# Fitting a minibinder to an AAA+ ATPase from Pyrobaculum

The surface this binder covered was a patchwork of positively charged side chains, exposed backbone and a tryptophan set among small nonpolar residues. It belonged to an AAA+ ATPase domain-containing protein from Pyrobaculum, and the sequence used may represent a single domain. All structures and binding effects described here came from computation, and none was measured in an experiment.

The target: MMYQKLFHLVTVVEGNALVTGLPGTGKTSFIKWSLRDIPPDFAVVVYDTVGDFKECDFTGRFSVNPVDLQPSRFLEILEEALSATYGEYAYLLTPAMAELIVRAIEAGASTPSAVRSMVYKIAEAHEVDTAHAVRRRLAHLDGPQFLKSDVPAKPGRSTCVDISALDRVGRVAFVLTHLELTRRSRNVIYVIDEAHRFLSFANRYSLLVDHLRTGRAAGRFFVLVSHSYREFARHLGYVKMSIRFLDWDWENERNPLPPLGPSEAVVTLWAASTRSAAMLSKMGIPLAGVVSRFKLQVPPYAAAGPTQ

The starting binder, 71 residues long: GEELEAALDELDPELRELVEDFLDGALLDIDDDEDEKTASSWLYENMTYNIPGIDDDKAKKVAKAALKAKR

Predicted complex (target, then binder):
Amino acid sequence: MMYQKLFHLVTVVEGNALVTGLPGTGKTSFIKWSLRDIPPDFAVVVYDTVGDFKECDFTGRFSVNPVDLQPSRFLEILEEALSATYGEYAYLLTPAMAELIVRAIEAGASTPSAVRSMVYKIAEAHEVDTAHAVRRRLAHLDGPQFLKSDVPAKPGRSTCVDISALDRVGRVAFVLTHLELTRRSRNVIYVIDEAHRFLSFANRYSLLVDHLRTGRAAGRFFVLVSHSYREFARHLGYVKMSIRFLDWDWENERNPLPPLGPSEAVVTLWAASTRSAAMLSKMGIPLAGVVSRFKLQVPPYAAAGPTQ
Amino acid sequence: GEELEAALDELDPELRELVEDFLDGALLDIDDDEDEKTASSWLYENMTYNIPGIDDDKAKKVAKAALKAKR
């Protein structure tokens, strides 16, 4: 049943996917159905911003510790999370703040919460305002989900990470930290809800884009989920498949949606290789040249409904 | 290469920016040993679908030049 095959399609096209549509149009149902059929060689990780995913093999409020990364990478993630949420001018890390954070880590702070405490202990008299500024920025990471790195990822299994308790800065920081902690992992599919929050028009090479660019060789693929197809106009080159539920696209004549019913999507996918084309054909997906477009009906997700 | 820059110079500045962004990702998905016709067709068709308003002949020229520059 094709409405359960999102993750198999990702492995077949060997590329990233974009799933878009207005709230309530079938996006979540499609993901939940597809969690019932995990490719055996791939782990699937879902970052659950609402807390309503119960369909994974592992489910919980798992943690990531960004201080486990190199300090420069932690600082990049923190700055990007702040900038993506507050805009380019609102919450930058100054060189003085960055230096104080690094000194706190060198002094033995092993978590963001410990960095928050340590900056007051190590700040000199002229650094008190800098320490206050650091504490305000790290307040978003001052909680149980940033104390250790324990997100499971097992081949053929799924993990639902409940990040609904985090604010916007915390959610972006969590996801980017986990992507970086797992940079050397192979065969992982990441489902990123509200993915538009990770992309900045002011920074062409955001940290998420870096992962989109470099992941294919290791089988690290990304399913980007959003209510807005249009926000990805500058990022469509990183995507080999789009799944578009009912949405407003009347301003783009090359990308208009056909008439769609409720819980109906248009799948557009691209075979960038003869191998991918052959595998799609074996799945019964016809190509017109290098492209396939087809409608997909997704039944409302029901835990007792059709499974497998 | 110079051929790719010339093809990009024929585009309106706004379209050029979208095309450069598109190429930054799309070229990474093409295997080095992939058949030139298949790779060029994929690049052209994906580009014209995802970038509204690009002229078909200019898109074909950019796709060919980009693939050549990659290889």

The binder made contact mainly through its second and third helices. Helix 2 lay beside the target's R213, R234 and G237, while helix 3 crossed the strands bearing W270 and R293. Throughout, residues numbered up to 71 belong to the binder and those above 200 to the target. Each variant was built on the best design so far, called the parent, and compared with it.

## Helix 2 and the loop beyond it

The first swap was L28P, in helix 2, where the leucine had rested against the target's R213. The change was expected to help, and it entered the parent. Proline kept the R213 contact, while its neighbor D29 gained a contact with R216 and a salt bridge to K240. Proline restricts the backbone, so it may have held that aspartate in a better position to reach the target's positive charges.

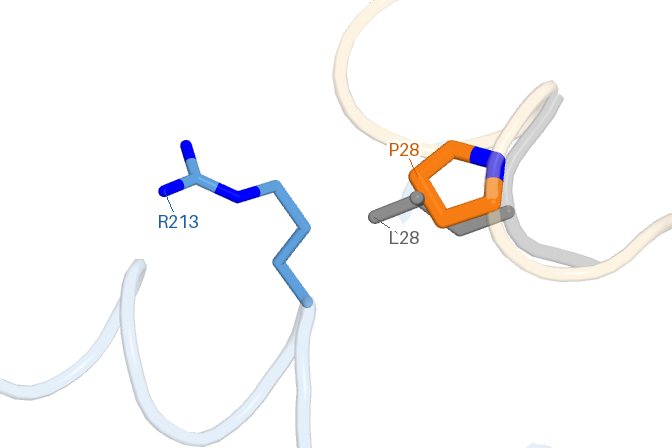
L28P beside the target's R213, with the old side chain in gray, the new one in orange and target residues in blue. These views use one predicted model apiece and draw its polar contacts as dashes; the discussion ignores those that don't recur across predictions.

A26V+E34F changed helix 2 and the following loop together. A26 had formed a backbone-to-backbone hydrogen bond with G237, and E34 had touched S273 and hydrogen-bonded to the backbone of T274. This pair was expected to hurt and was set aside.

V26 preserved the backbone bond and leaned on G237, while F34 lay across A272, S273 and T274. The binder's D31 moved toward A272 and S273 and gave up its salt bridge with R216. Losing polar contacts may have outweighed the added packing, though neither swap could be blamed individually.

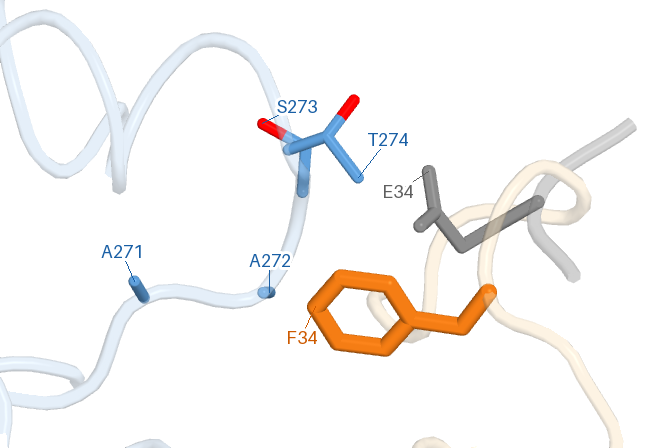
E34F with the target's A271, A272, S273 and T274.

## Helix 3 across the strands

Y49L replaced a helix 3 tyrosine that touched N255, T268, W270 and R293. It also made hydrogen bonds to T268 and R293 and, through its backbone, to N255. The prediction was that leucine would hurt, so the tyrosine stayed. L49 touched only N255. A shorter side chain with neither ring nor hydroxyl probably could not span the strands or supply their polar contacts.

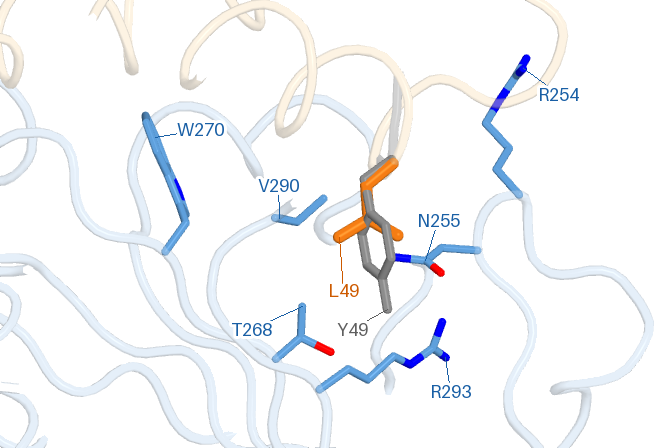
Y49L among the target's N255, T268, W270 and R293.

In E34Q+E45R, two glutamates were exchanged at once: E34, which met S273 and T274, and E45, which sat against V290. Together the swaps were expected to hurt badly, and both were dropped.

Q34 only grazed A272 and S273. R45 reached V291 and hydrogen-bonded to the backbone of A288, but Y49 lost its backbone bond to N255. The net charge shifted three units in the positive direction, plausibly a poor match for an arginine-rich site, although the share of each swap remained unknown.

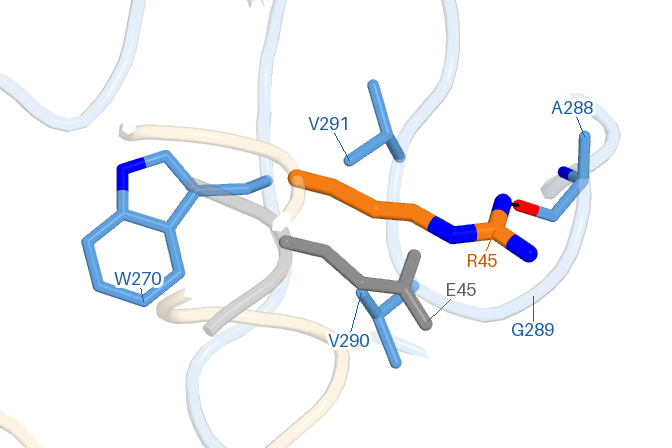
E45R near the target's W270, A288, V290 and V291.

## Around G237, W270 and R213

F22D put an aspartate in helix 2 where a phenylalanine had lain against the target's G237. It was expected to hurt severely and was not kept. The variant could not be placed on the target with confidence, so its contacts were unknown. Glycine leaves backbone exposed for a broad ring to cover, and a small, polar, charged group was probably a poor substitute.

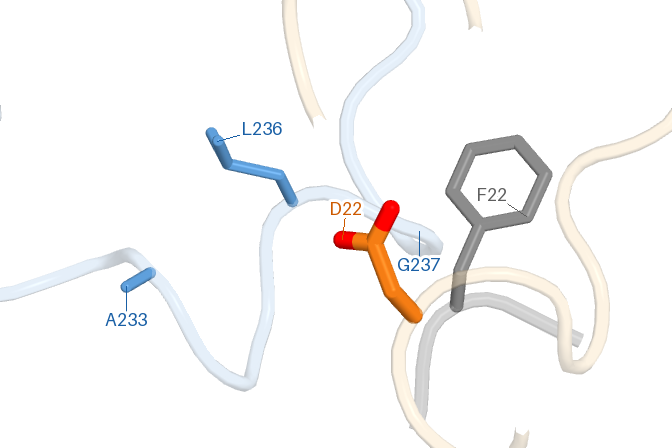
F22D with the target's A233, L236 and G237.

N46V altered a helix 3 asparagine that rested on W270. This swap, too, was expected to hurt a great deal, and the parent kept N46. Valine still touched W270, but Y49, one turn along, lost its packing against W270 and R293. Valine branches close to the backbone and has no polar tip, so it may have fitted awkwardly and unsettled the tyrosine.

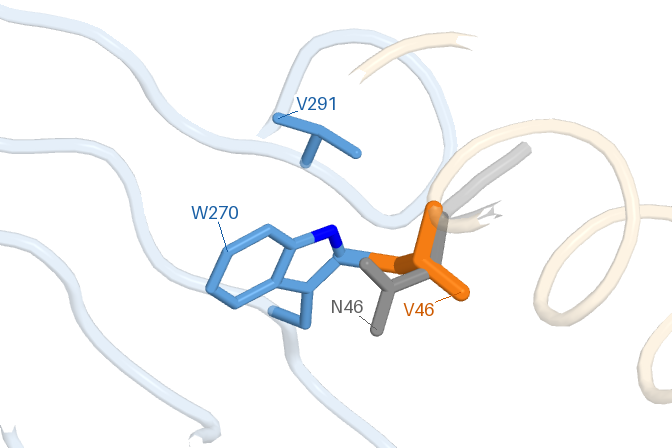
N46V beside the target's W270 and V291.

One turn earlier in the helix came W42F, at a tryptophan that contacted K240, W270 and A272. Phenylalanine was expected to help, and it joined P28 in the parent. The smaller ring reached the same three target residues, and the binder's S41 now touched V290, although D21 lost some contact with R234. Less bulk may have let helix 3 settle more comfortably while keeping an aromatic face against W270.

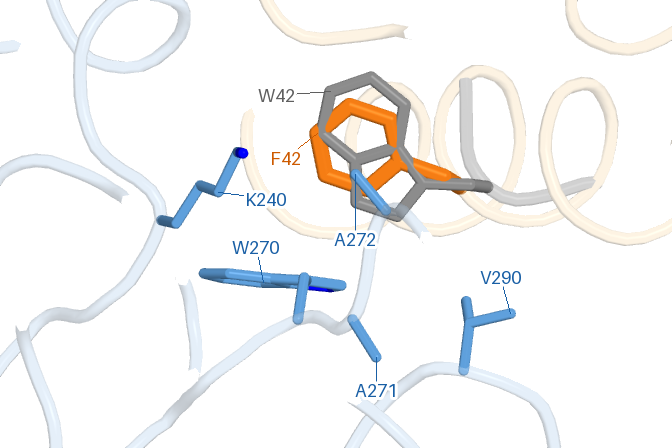
W42F among the target's K240, W270, A271 and A272.

N46D returned to the asparagine on W270, exchanging its amide for a carboxylate of nearly the same shape. The swap was expected to hurt heavily and was discarded. No reliable binding arrangement emerged, which left the explanation tentative. A charge tucked against tryptophan could be costly to strip of water, even on a surface with many positive residues nearby.

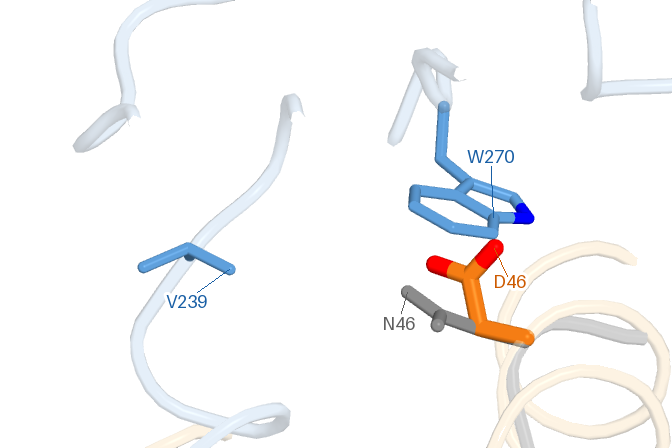
N46D near the target's V239 and W270, with the variant laid onto the earlier design's pose.

With P28I, isoleucine replaced the helix 2 proline, which in this parent only brushed R213 and R216. The modelled effect was to hurt considerably, so proline remained. I28 sat against R213, but in helix 3 the binder lost the contacts of T38 with S273, S41 with V290 and F42 with K240. Since both leucine and isoleucine fared worse than proline, backbone shape probably mattered more here than nonpolar contact with the arginine.

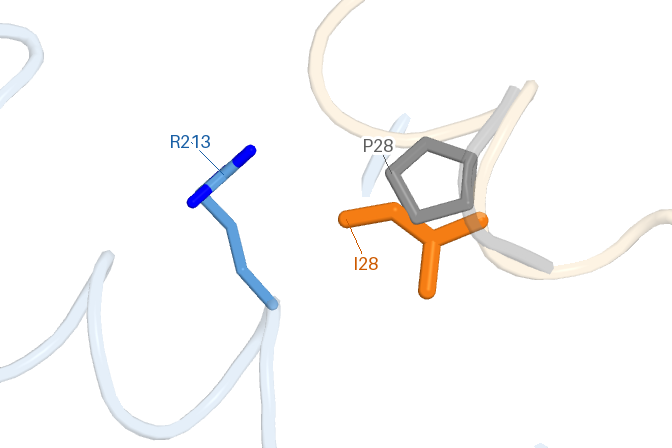
P28I next to the target's R213.

## The stretch from A271 to T274

T38Y+S41Q enlarged two small residues in helix 3, a threonine touching S273 and a serine touching V290. The combination was expected to help, and both swaps were carried forward.

Y38 spread over A272, S273, T274 and V290 and hydrogen-bonded to the backbone of A271. Q41 maintained the V290 contact, while Y49 lost its hydrogen bond to T268. Broader coverage of these small target residues was a plausible source of the gain, but the two swaps were not tested apart.

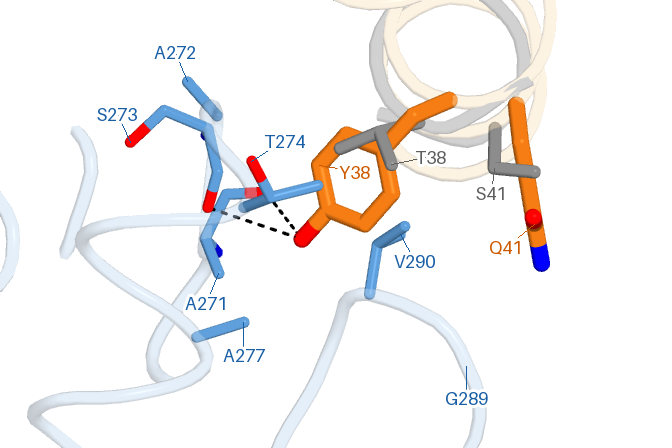
T38Y+S41Q against the target's A271, A272, S273, T274 and V290.

Y38F then removed the hydroxyl through which that tyrosine bonded to A271, leaving the ring that covered the neighboring residues. It was expected to make little difference, and the parent retained tyrosine. F38 kept the same packing partners and added A271 and A277, and Y49 recovered its bond to T268. The hydroxyl therefore seemed dispensable as long as a ring covered the patch.

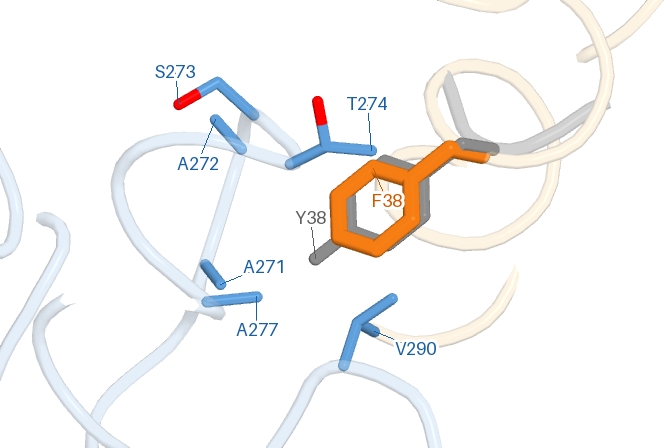
Y38F with the target's A271, A272, S273, T274, A277 and V290.

## The R254 loop and the middle of the site

P52V changed a proline in the loop after helix 3, where it lay against the target's R254. Valine was expected to hurt sharply and was rejected. It still touched R254, but the distant D29 lost its contacts with R216 and K240, including the salt bridge. The local contacts did not explain this. One possibility was that branching beside the backbone disturbed the loop and shifted the binder.

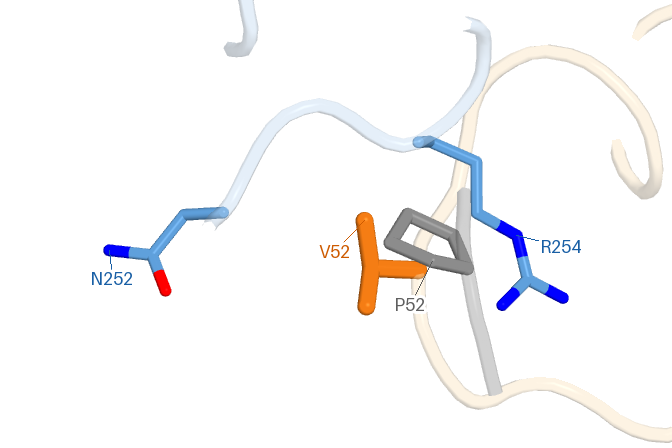
P52V beside the target's N252 and R254.

F22N+E45M combined swaps at the phenylalanine on G237 and the glutamate on V290. The pair was expected to hurt, leaving the parent unchanged.

N22 hardly reached L236 and G237, whereas M45 contacted W270, V290 and V291. The binder's I54 and D56 gained polar contacts with R254, but P52 lost touch with it and Y49 lost its backbone bond to N255. Removing the ring at position 22 was a reasonable suspect given F22D, though the effect of methionine alone was unknown.

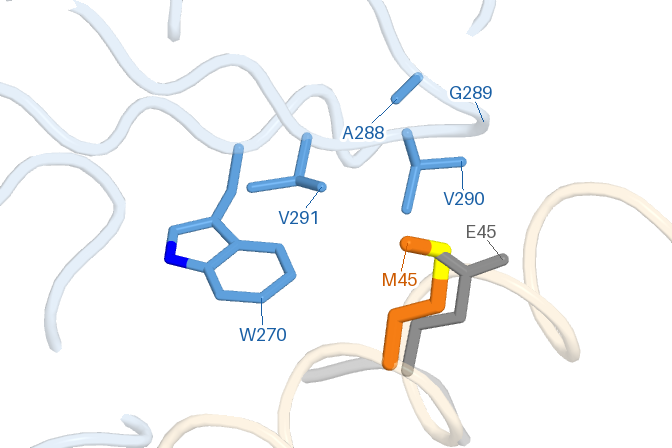
E45M near the target's W270, V290 and V291.

N46Q lengthened the side chain resting on W270 by one carbon. It was expected neither to help nor to hurt appreciably, and N46 stayed. Glutamine held the W270 contact and added a hydrogen bond to the backbone of V239, while Y49 traded its N255 backbone bond for a bond to T268. Set beside the valine and aspartate results, this suggested that the position suited a neutral amide of either length.

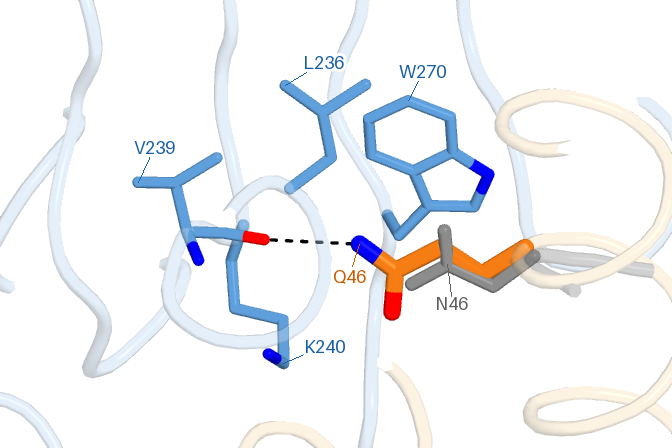
N46Q among the target's L236, V239, K240 and W270.

Y38F+P52Y paired a swap at the tyrosine bonded to A271 with one at the proline against R254. Predicted binding was about the same, and neither swap was adopted. F38 again covered A271 through T274, A277 and V290, while Y52 touched N252 instead of R254. Because Y38F alone had changed little, tyrosine appeared to be tolerated at position 52, so the trouble with valine was unlikely to be simply the loss of proline.

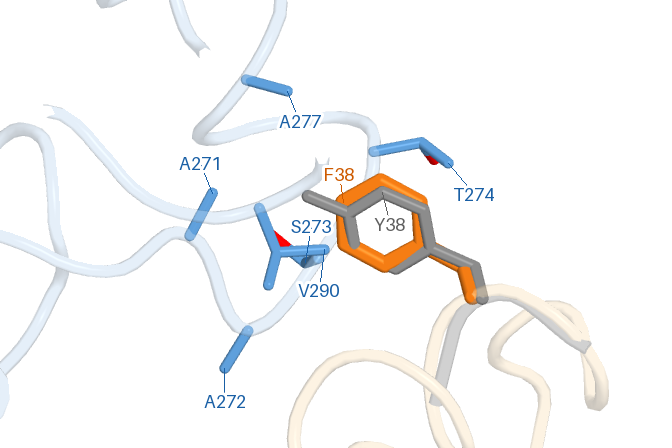
Y38F against the target's A271, A272, S273, T274, A277 and V290.

## The assembled interface

The best design carried L28P+T38Y+S41Q+W42F. Together these swaps were expected to help greatly relative to the starting binder, and the interface was predicted with confidence.

Its sequence: GEELEAALDELDPELRELVEDFLDGALPDIDDDEDEKYASQFLYENMTYNIPGIDDDKAKKVAKAALKAKR

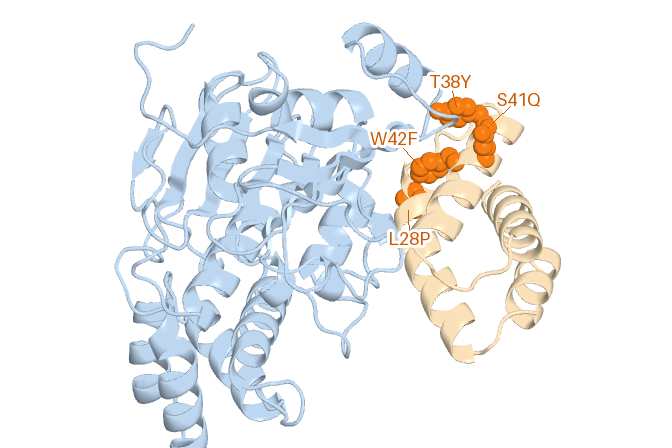
The whole final complex, with the target in pale blue, the binder in pale orange and side chains that differ from the start as orange spheres.

## What this target wants

The predictions favored aromatic rings at four binder positions: F22 over G237, tyrosine or phenylalanine at 38 over A272 to T274, phenylalanine in preference to tryptophan at 42, and Y49 across T268, W270 and R293. They also favored proline at 28 and a neutral amide at 46. Position 52 accepted proline or, apparently, tyrosine, while Q41 was supported only in company with Y38.

Around these, the best model paired the binder's E17 and D21 with R234, D24 with R213, D29 with K240, and D31 with R216 and R275, although those acids were never swapped. Every variant that replaced E34 or E45 was expected to hurt, but each included a second swap.

The changes to avoid, as predicted, were aspartate at 22 or 46, leucine at 49, and side chains that branch next to the backbone at 28, 46 or 52.